An isoleucine on a loop, set beside a nonpolar stretch of strands and helix, is the landmark of this site. The target is a putative ATP-dependent zinc protease domain-containing protein from Candidatus Aenigmatarchaeota archaeon, or possibly one domain of it.

Target sequence: MAKTVVGITESVTIIAGKNVKTYAVFDTGARLTSIDIKLAGEAQVGPIIRTTKVKNPSLKVKTTRPVVLIKVRIKGKVYECEANIQDRSHMTAPMIIGRNVIAGNFIVDASKNLKKFNEMRRLKGMPESHGIRRIADFSGGKGTKK

Starting minibinder, 69 residues: MMTKEEIIEKLMEAYAYAVKIGNPDLATRVLAAFVKALDGMDAGKEFQEIMEKAKKLGVDLTKPPEQLQ

In silico complex, binder last:
């Protein structure tokens, strides 16, 4: 079997104009790998080979994003893939690895590196716990929401 | 004056230049403006700042790309 097990997040290295190490989330819900604008600029990825339209729960319209061809080192092995570039400054990680890399190469164990993943979420400026909308609460009588 | 398509094309040229000279700040600024323009947002201020920065580095990116070696 050739598939490598990865956690929900792993440290990876973008290999481009400059080699840049970052944490990436392995996102089986994303078709295409994605990198943050600042990360892309730091690694000096390119050239831009096309654009792609992405429909998200956007407030208004679909978004169009540039696409580059990158190399990424994951667990000691290098993968070449297309990646879109977008503003990910408000997201858990500056990079996600999508199905274009996961399929055929990785099995994602969502329990692996979960502590690091949760730490990344906290450091991303989760505002003072405004996530008050917890619906799934235990009936254990522990504190209420809020 | 400049169409959205012209701005986008010039931003692609600027990005190639920023990567060529190894300037990650310029590269980041160009990508941010490029993404903004592709989304149909007004990136005119960012575009002007980028053209001015390139000109201070000695390259007039409003001209054909022969200058980009």
């Amino acid at each position: 079997m050739a598939k490598t097990v990865v956690g929900i997040t792993e440290s990876v290295t973008i290999i481009a104009g400059k080699n840049v190490k970052t944490y990436a989330v392995f996102d089986t819900g994303a078709r295409l790998t994605s990198i943050d604008i600042k990360l892309a600029g730091e690694a000096q990825v390119g050239p831009i080979i096309r654009t792609t339209k992405v429909k998200n729960p956007s407030l208004k319209v679909k978004t169009t994003r540039p696409v580059v061809l990158i190399k990424v080192r994951i667990k000691g092995k290098v993968y070449e893939c297309e990646a879109n570039i977008q503003d990910r400054s408000h997201m858990t990680a500056p990079m996600i690895i999508g199905r274009n890399v996961i399929a055929g190469n990785f099995i994602v164990d969502a329990s692996k590196n979960l502590k690091k993943f949760n730490e990344m979420r906290r450091l991303k400026g989760m505002p003072e716990s405004h996530g008050i909308r917890r619906i799934a609460d235990f009936s254990g009588g522990k504190g209420t929401k809020k | 004056m400049m169409t959205k398509e012209e701005i986008i094309e010039k931003l692609m040229e600027a990005y190639a230049y920023a990567v060529k000279i190894g300037n990650p700040d310029l590269a980041t600024r160009v990508l941010a403006a490029f993404v903004k323009a592709l989304d149909g947002m007004d990136a005119g201020k960012e575009f002007q700042e980028i053209m001015e920065k390139a000109k201070k580095l000695g390259v007039d990116l409003t001209k054909p790309p022969e200058q980009l070696q």

That isoleucine is the target's I48, which touches the binder's M12 and Y15 on helix 1 and F34 on helix 2. Helix 2 also runs from the target's helix around K38 to its strands at T51 and T63 to P66. Every structure and change in binding here comes from prediction, not measurement.

## Position 38

What happens when L38N puts an amide on the binder's helix 2?

The design underperforms the start in silico. Leucine rests against the target's T51, T64 and P66, while asparagine reaches only T64. A polar amide probably covers these methyl groups and the proline ring less well.

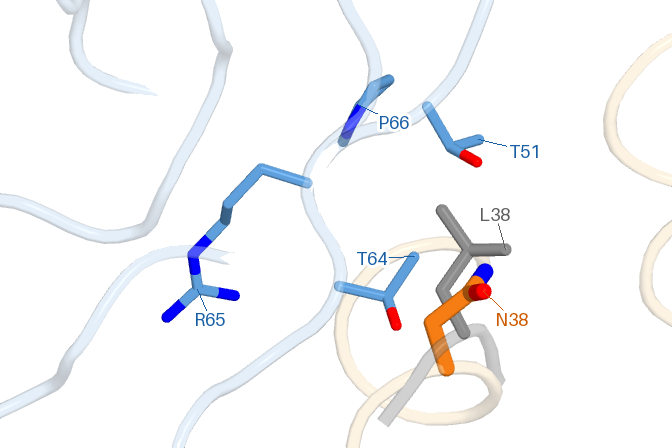
L38N beside T51, T64, R65 and P66, with the old side chain gray, the new one orange and target residues blue. These views use one predicted model apiece and draw its polar contacts as dashes; a bond that most other predictions lack is treated as absent in the text.

## Positions 28 and 39

How do T28K and D39W fare on helix 2?

They underperform badly in silico, leaving no reliable pose. In the start, T28 touches the target's K38 and D39 hydrogen-bonds to the backbone of its T64. Repulsion between lysines or tryptophan's bulk could be responsible.

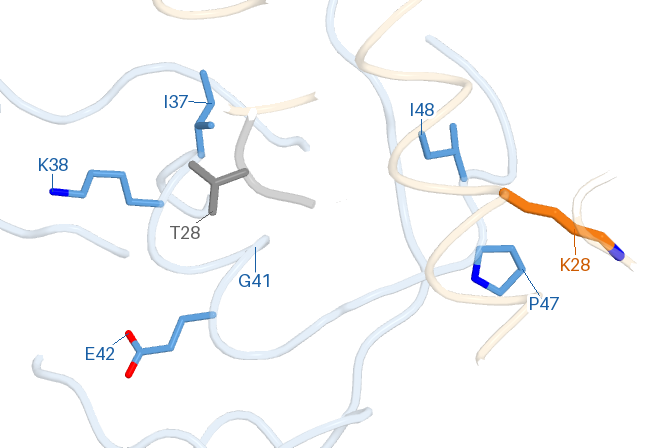
T28K laid onto the earlier design's pose, near the target's I37, K38, G41 and E42.

## Positions 4 and 28

What comes of pairing K4Q with T28I?

This design outperforms the start in silico and becomes the running best. Isoleucine keeps threonine's contact with the target's K38 and adds G41, while the binder's D39 gains a salt bridge to R65. Position 4 has no steady contact, so nonpolar cover over the glycine is a plausible cause, though neither mutation is tested alone.

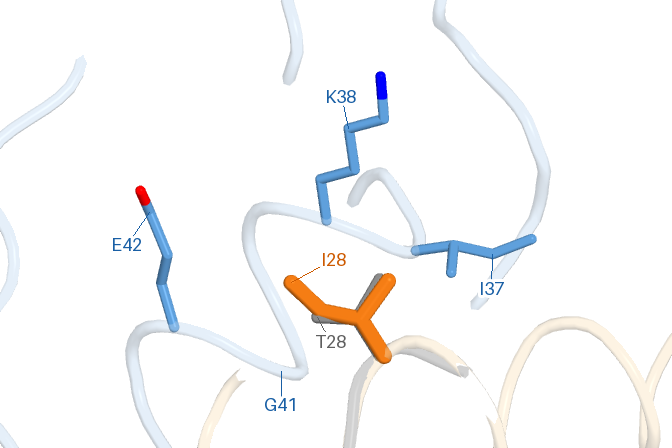
T28I with the target's I37, K38, G41 and E42.

## Positions 22 and 31

How does G22Y, in a binder loop, do alongside L31M on helix 2?

The pair underperforms the running best in silico. Y22 reaches the target's G17, and M31 keeps I85 but trades A40 for I37 and I48. The salt bridge to R65 disappears, which may outweigh the new contacts.

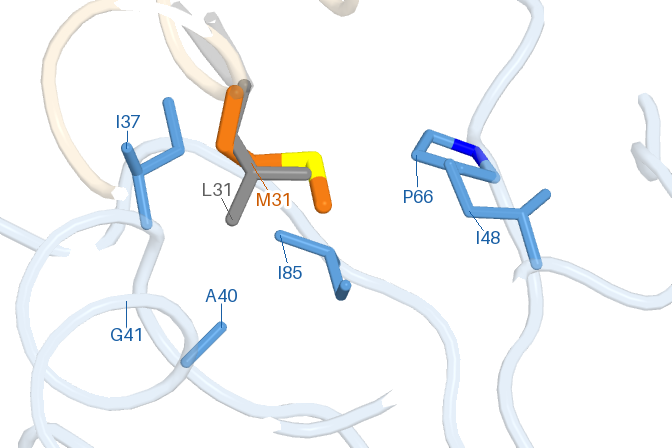
L31M among the target's I37, A40, I48 and I85.

## Positions 18, 32 and 38

What if A18L, A32V and L38F enlarge three binder side chains?

In silico, the design underperforms by a wide margin and finds no dependable pose. The alanines only graze the target's Q44 and I37, whereas L38 already lies against its strands. Crowding is possible, but cannot be assigned to one mutation.

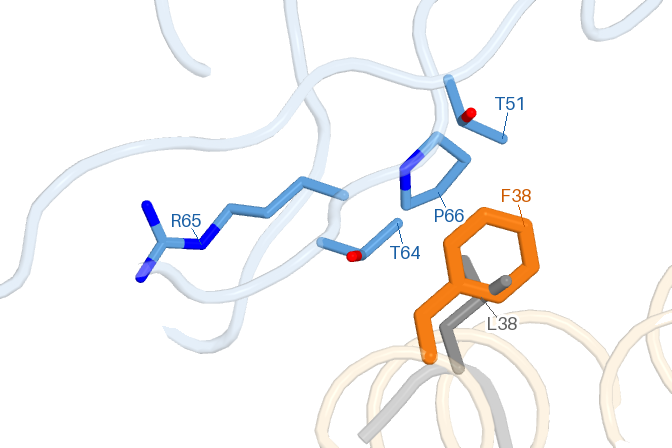
L38F with the target's T51, T64, R65 and P66.

## Positions 28 and 31

How does helix 2 respond to the aromatic pair I28W and L31Y?

The design underperforms heavily in silico, and its placement is uncertain. In the running best, I28 meets the target's K38 and G41, and L31 its A40 and I85. Alanine and glycine allow a close approach, which large rings may prevent.

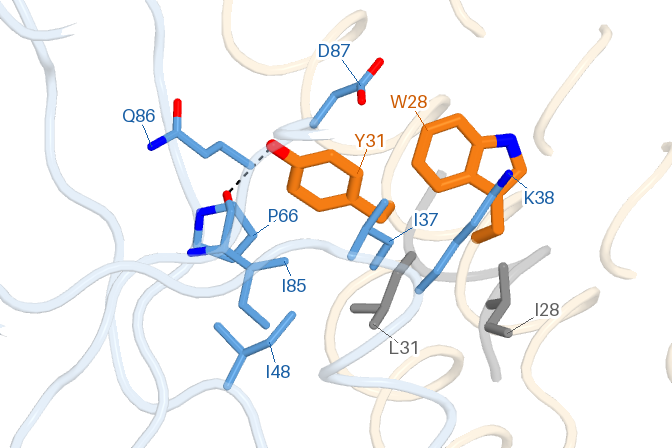
L31Y and I28W near the target's I37, K38, I48 and I85.

## Position 15

What does Y15R do on helix 1?

It underperforms sharply in silico, with no trustworthy pose. Tyrosine hydrogen-bonds to the backbone of the target's V45 and lies against V45 and I48. Arginine can also donate hydrogen bonds, but probably cannot replace the ring on this nonpolar surface.

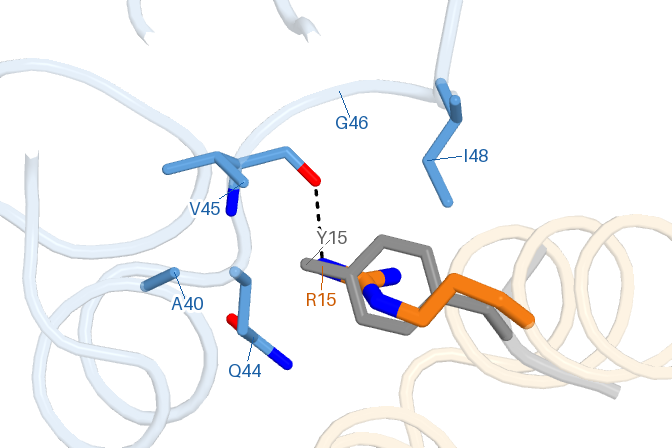
Y15R beside the target's Q44, V45, G46 and I48.

## Position 34

What follows when F34Q makes this helix 2 position polar?

The design underperforms in silico. Phenylalanine's contacts with the target's I48 and P66 give way to a hydrogen bond with T51, and the binder sits differently. The bond apparently does not repay the lost nonpolar contact.

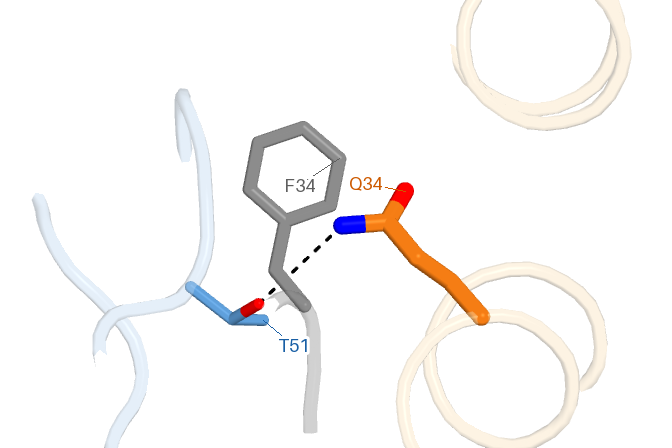
F34Q and the target's T51, with the old binder laid onto the new pose.

## Positions 24, 27 and 38

How do P24Y, A27S and L38V combine along helix 2?

Together they underperform in silico. Where the old residues barely reach, Y24 meets the target's K18 and Q44, and S27 hydrogen-bonds to Q44. Valine, however, keeps only T64 from leucine's patch of T51, T64, R65 and P66, so its shorter reach may cancel those gains.

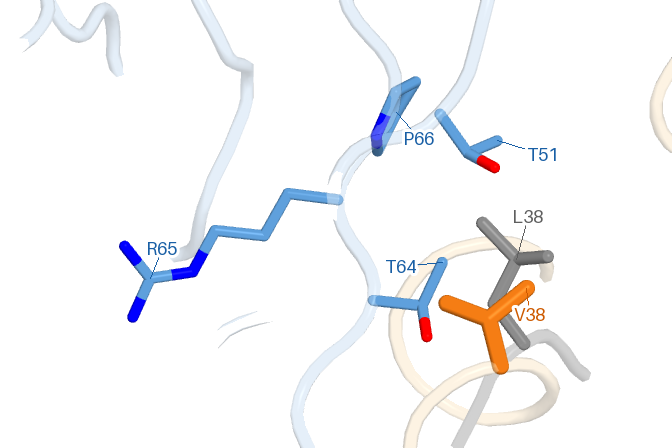
L38V facing the target's T51, T64, R65 and P66.

## Positions 16, 32 and 54

What results from A16N, A32Y and A54G, one on each binder helix?

The trio outperforms the running best in silico and replaces it. Unlike alanine, N16 touches the target's P47 and hydrogen-bonds to the I48 backbone. Y32 covers I37, which alanine only brushes, and K38. The binder's N23 backbone also bonds to Q44, although its L38 loses T51 and P66. Position 54 has no steady contact, so N16 and Y32 are the likelier contributors, in unknown shares.

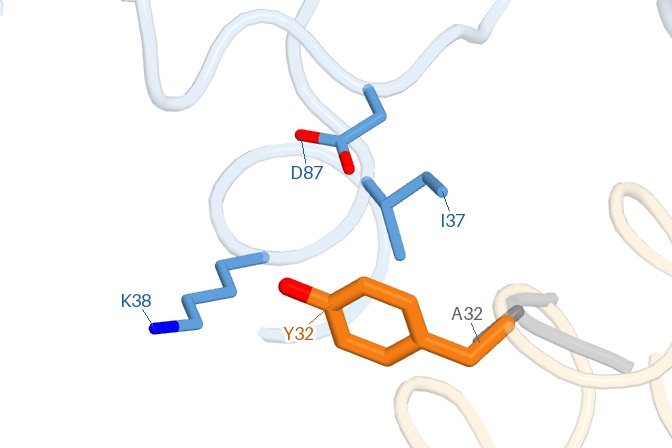
A32Y with the target's I37, K38 and D87.

## Position 30

What is the effect of V30T on helix 2?

It outperforms in silico and joins the running best. Neither valine nor threonine steadily touches the target. The binder's F34 gains contact with T51, hinting at an indirect effect, but the contacts do not really explain the result.

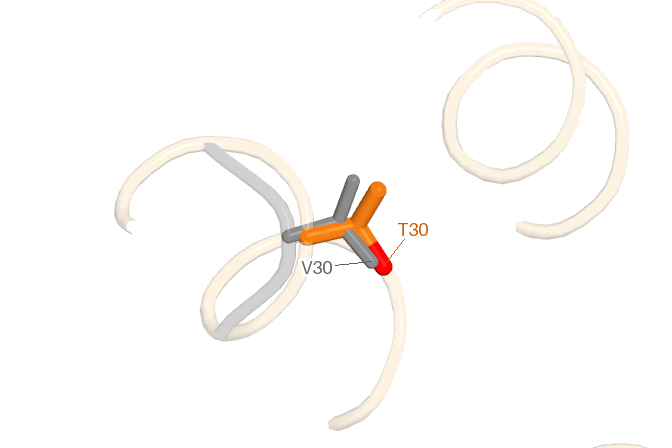
V30T, with no target residue close enough to draw.

## Positions 31 and 38

How does the binder fare with L31E and L38Q?

It underperforms severely in silico, and no convincing pose emerges. In the running best, L31 sits on the target's I37 and I85, and L38 on T64. Burying a charge between isoleucines is probably costly, though the glutamine may contribute too.

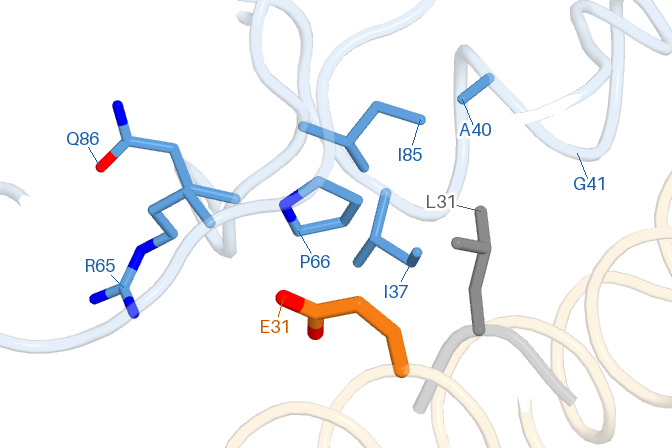
L31E among the target's I37, A40, P66 and I85.

## Position 28

Does swapping isomers with I28L matter?

Yes, the design underperforms in silico. Isoleucine presses on the target's K38 and G41, whereas leucine only skims I37 and G41. The binder also loses V19's contact with V45 and N23's bond to Q44. Shape seems to count here as well as nonpolar character.

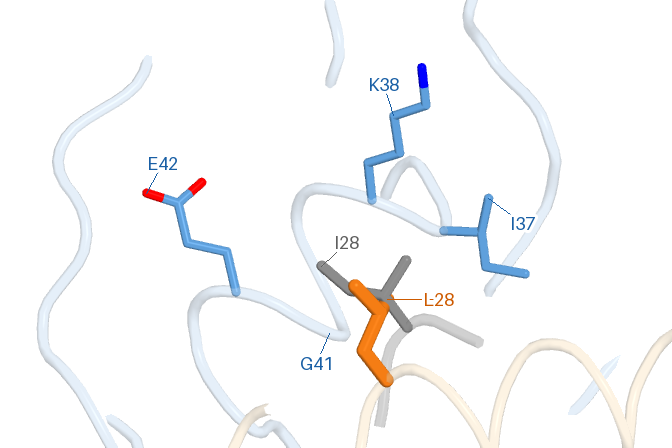
I28L beside the target's I37, K38, G41 and E42.

## Position 34 again

What happens when F34L removes the ring?

Leucine outperforms phenylalanine in silico, giving a new running best. It keeps the target's P66 but gives up I48 and T51, while the binder's L38 picks up R65. Taken with F34Q, this suggests that the position needs nonpolar character but no ring. Why the smaller residue does better is unclear from the contacts.

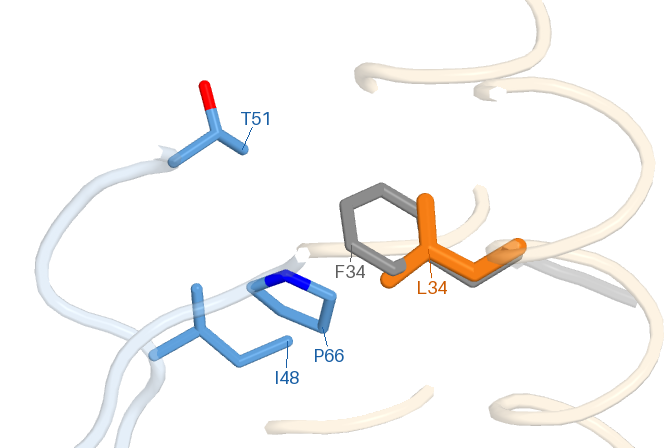
F34L with the target's I48, T51 and P66.

## Positions 16 and 39

Where do N16L and D39E leave the binder?

It underperforms greatly in silico. L16 loses the hydrogen bond to the target's I48 backbone and hardly reaches P47. E39 keeps the charge but loses the salt bridge to R65, and the binder's N23 no longer bonds to Q44. These lost polar links plausibly share the blame.

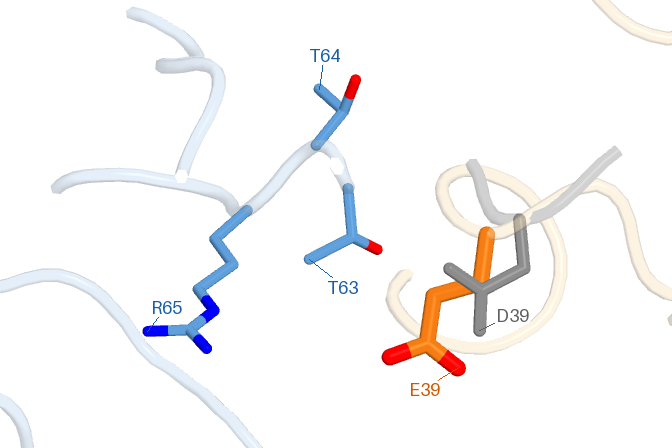
D39E near the target's T63, T64 and R65.

## Positions 16, 31 and 32

How do the related side chains of N16H, L31I and Y32F compare?

In silico they underperform by a long way. H16 and I31 keep their predecessors' contacts, but F32, lacking the hydroxyl, loses the target's K38. The binder's V19, N23 and L34 also let go of V45, Q44 and P66, respectively. Small shape changes may unsettle the wider interface, though no single cause is isolated.

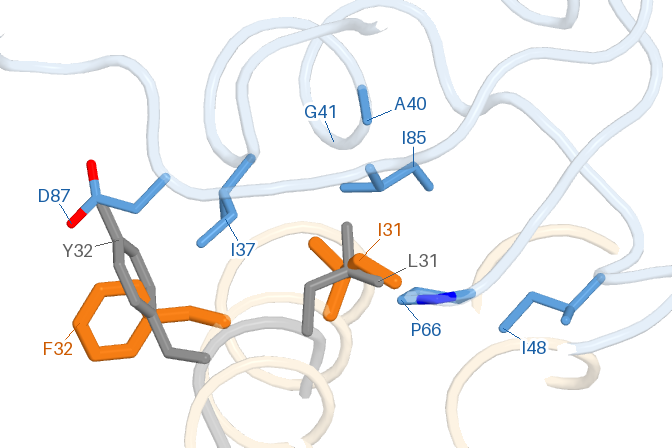
L31I and Y32F near the target's I37, A40, I85 and D87.

## Position 12

What does M12I change on helix 1?

The design roughly ties the running best in silico, so methionine stays. Both side chains lie against the target's I48, and either seems to supply enough nonpolar surface.

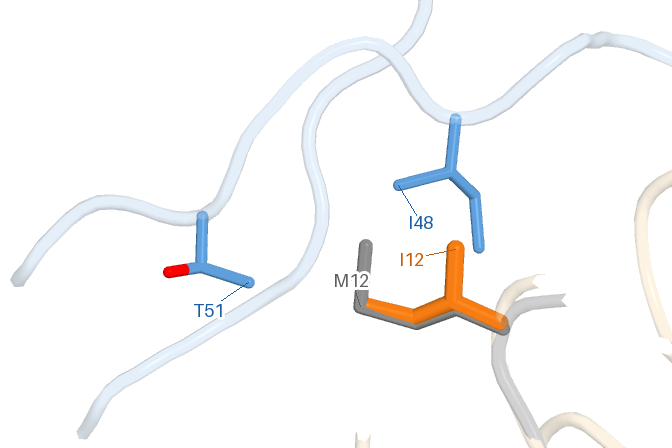
M12I beside the target's I48 and T51.

## Position 41

What if M41E adds a charge to a binder loop?

Performance in silico is about level, and the mutation is not kept. Neither residue makes lasting contact with the target, which probably explains the indifference.

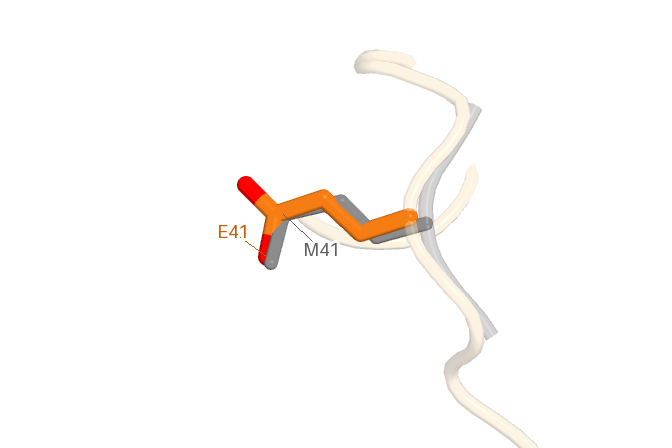
M41E, with no target residue near enough to show.

## Position 35

How does the longer side chain of V35M do on helix 2?

It underperforms in silico. Methionine keeps valine's contacts with the target's I37 and R65 and adds P66, I85 and Q86, but the binder's L38 loses R65. The longer, more flexible chain may disturb its neighbors despite touching more of the target.

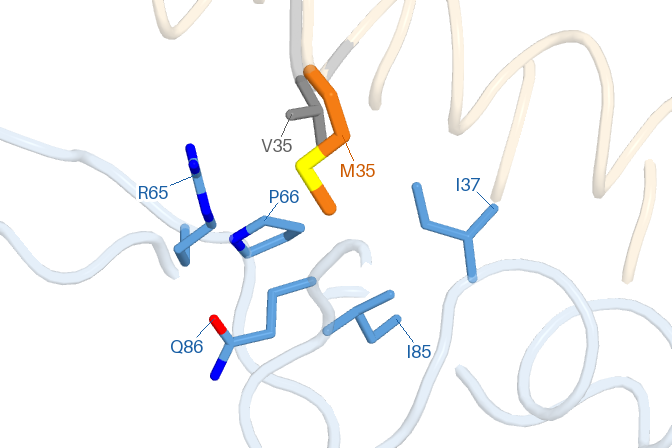
V35M among the target's I37, R65, P66, I85 and Q86.

## What the target favors

The overall best carries K4Q, A16N, T28I, V30T, A32Y, F34L and A54G. It far outperforms the start in silico, with a confidently predicted interface.

Final sequence: MMTQEEIIEKLMEAYNYAVKIGNPDLAIRTLYALVKALDGMDAGKEFQEIMEKGKKLGVDLTKPPEQLQ

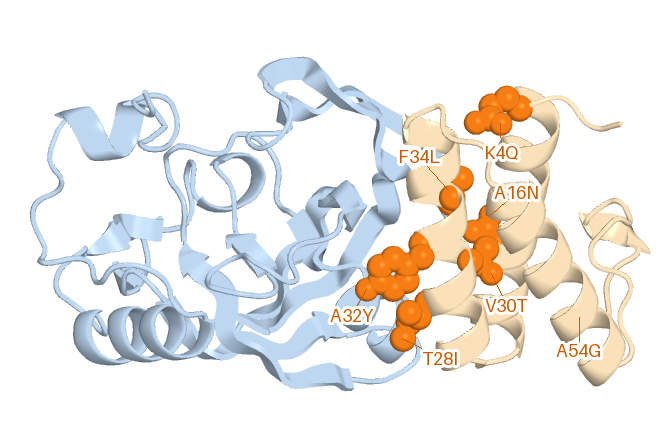
The final complex, with the target pale blue, the binder pale orange and side chains that differ from the start as orange spheres.

Along the target's loop from Q44 to I48, the predictions favor nonpolar contact combined with hydrogen bonds. The binder's Y15 and N16 bond to the loop's backbone, its N23 backbone bonds to Q44, and V19 and either methionine or isoleucine at 12 supply packing.

On helix 2, they favor I28 over the target's K38 and G41, L31 against I37 and I85, and Y32 across I37 and K38. Moderately sized nonpolar residues, the binder's L34, V35 and L38, cover the target's strands, and D39 pairs with its R65.

They disfavor arginine at binder position 15, leucine at 28, methionine at 35 and amides at 34 or 38. Combined mutations also argue, less directly, against charges or large rings at 28 and 31, and against giving up the polar links at 16 and 39.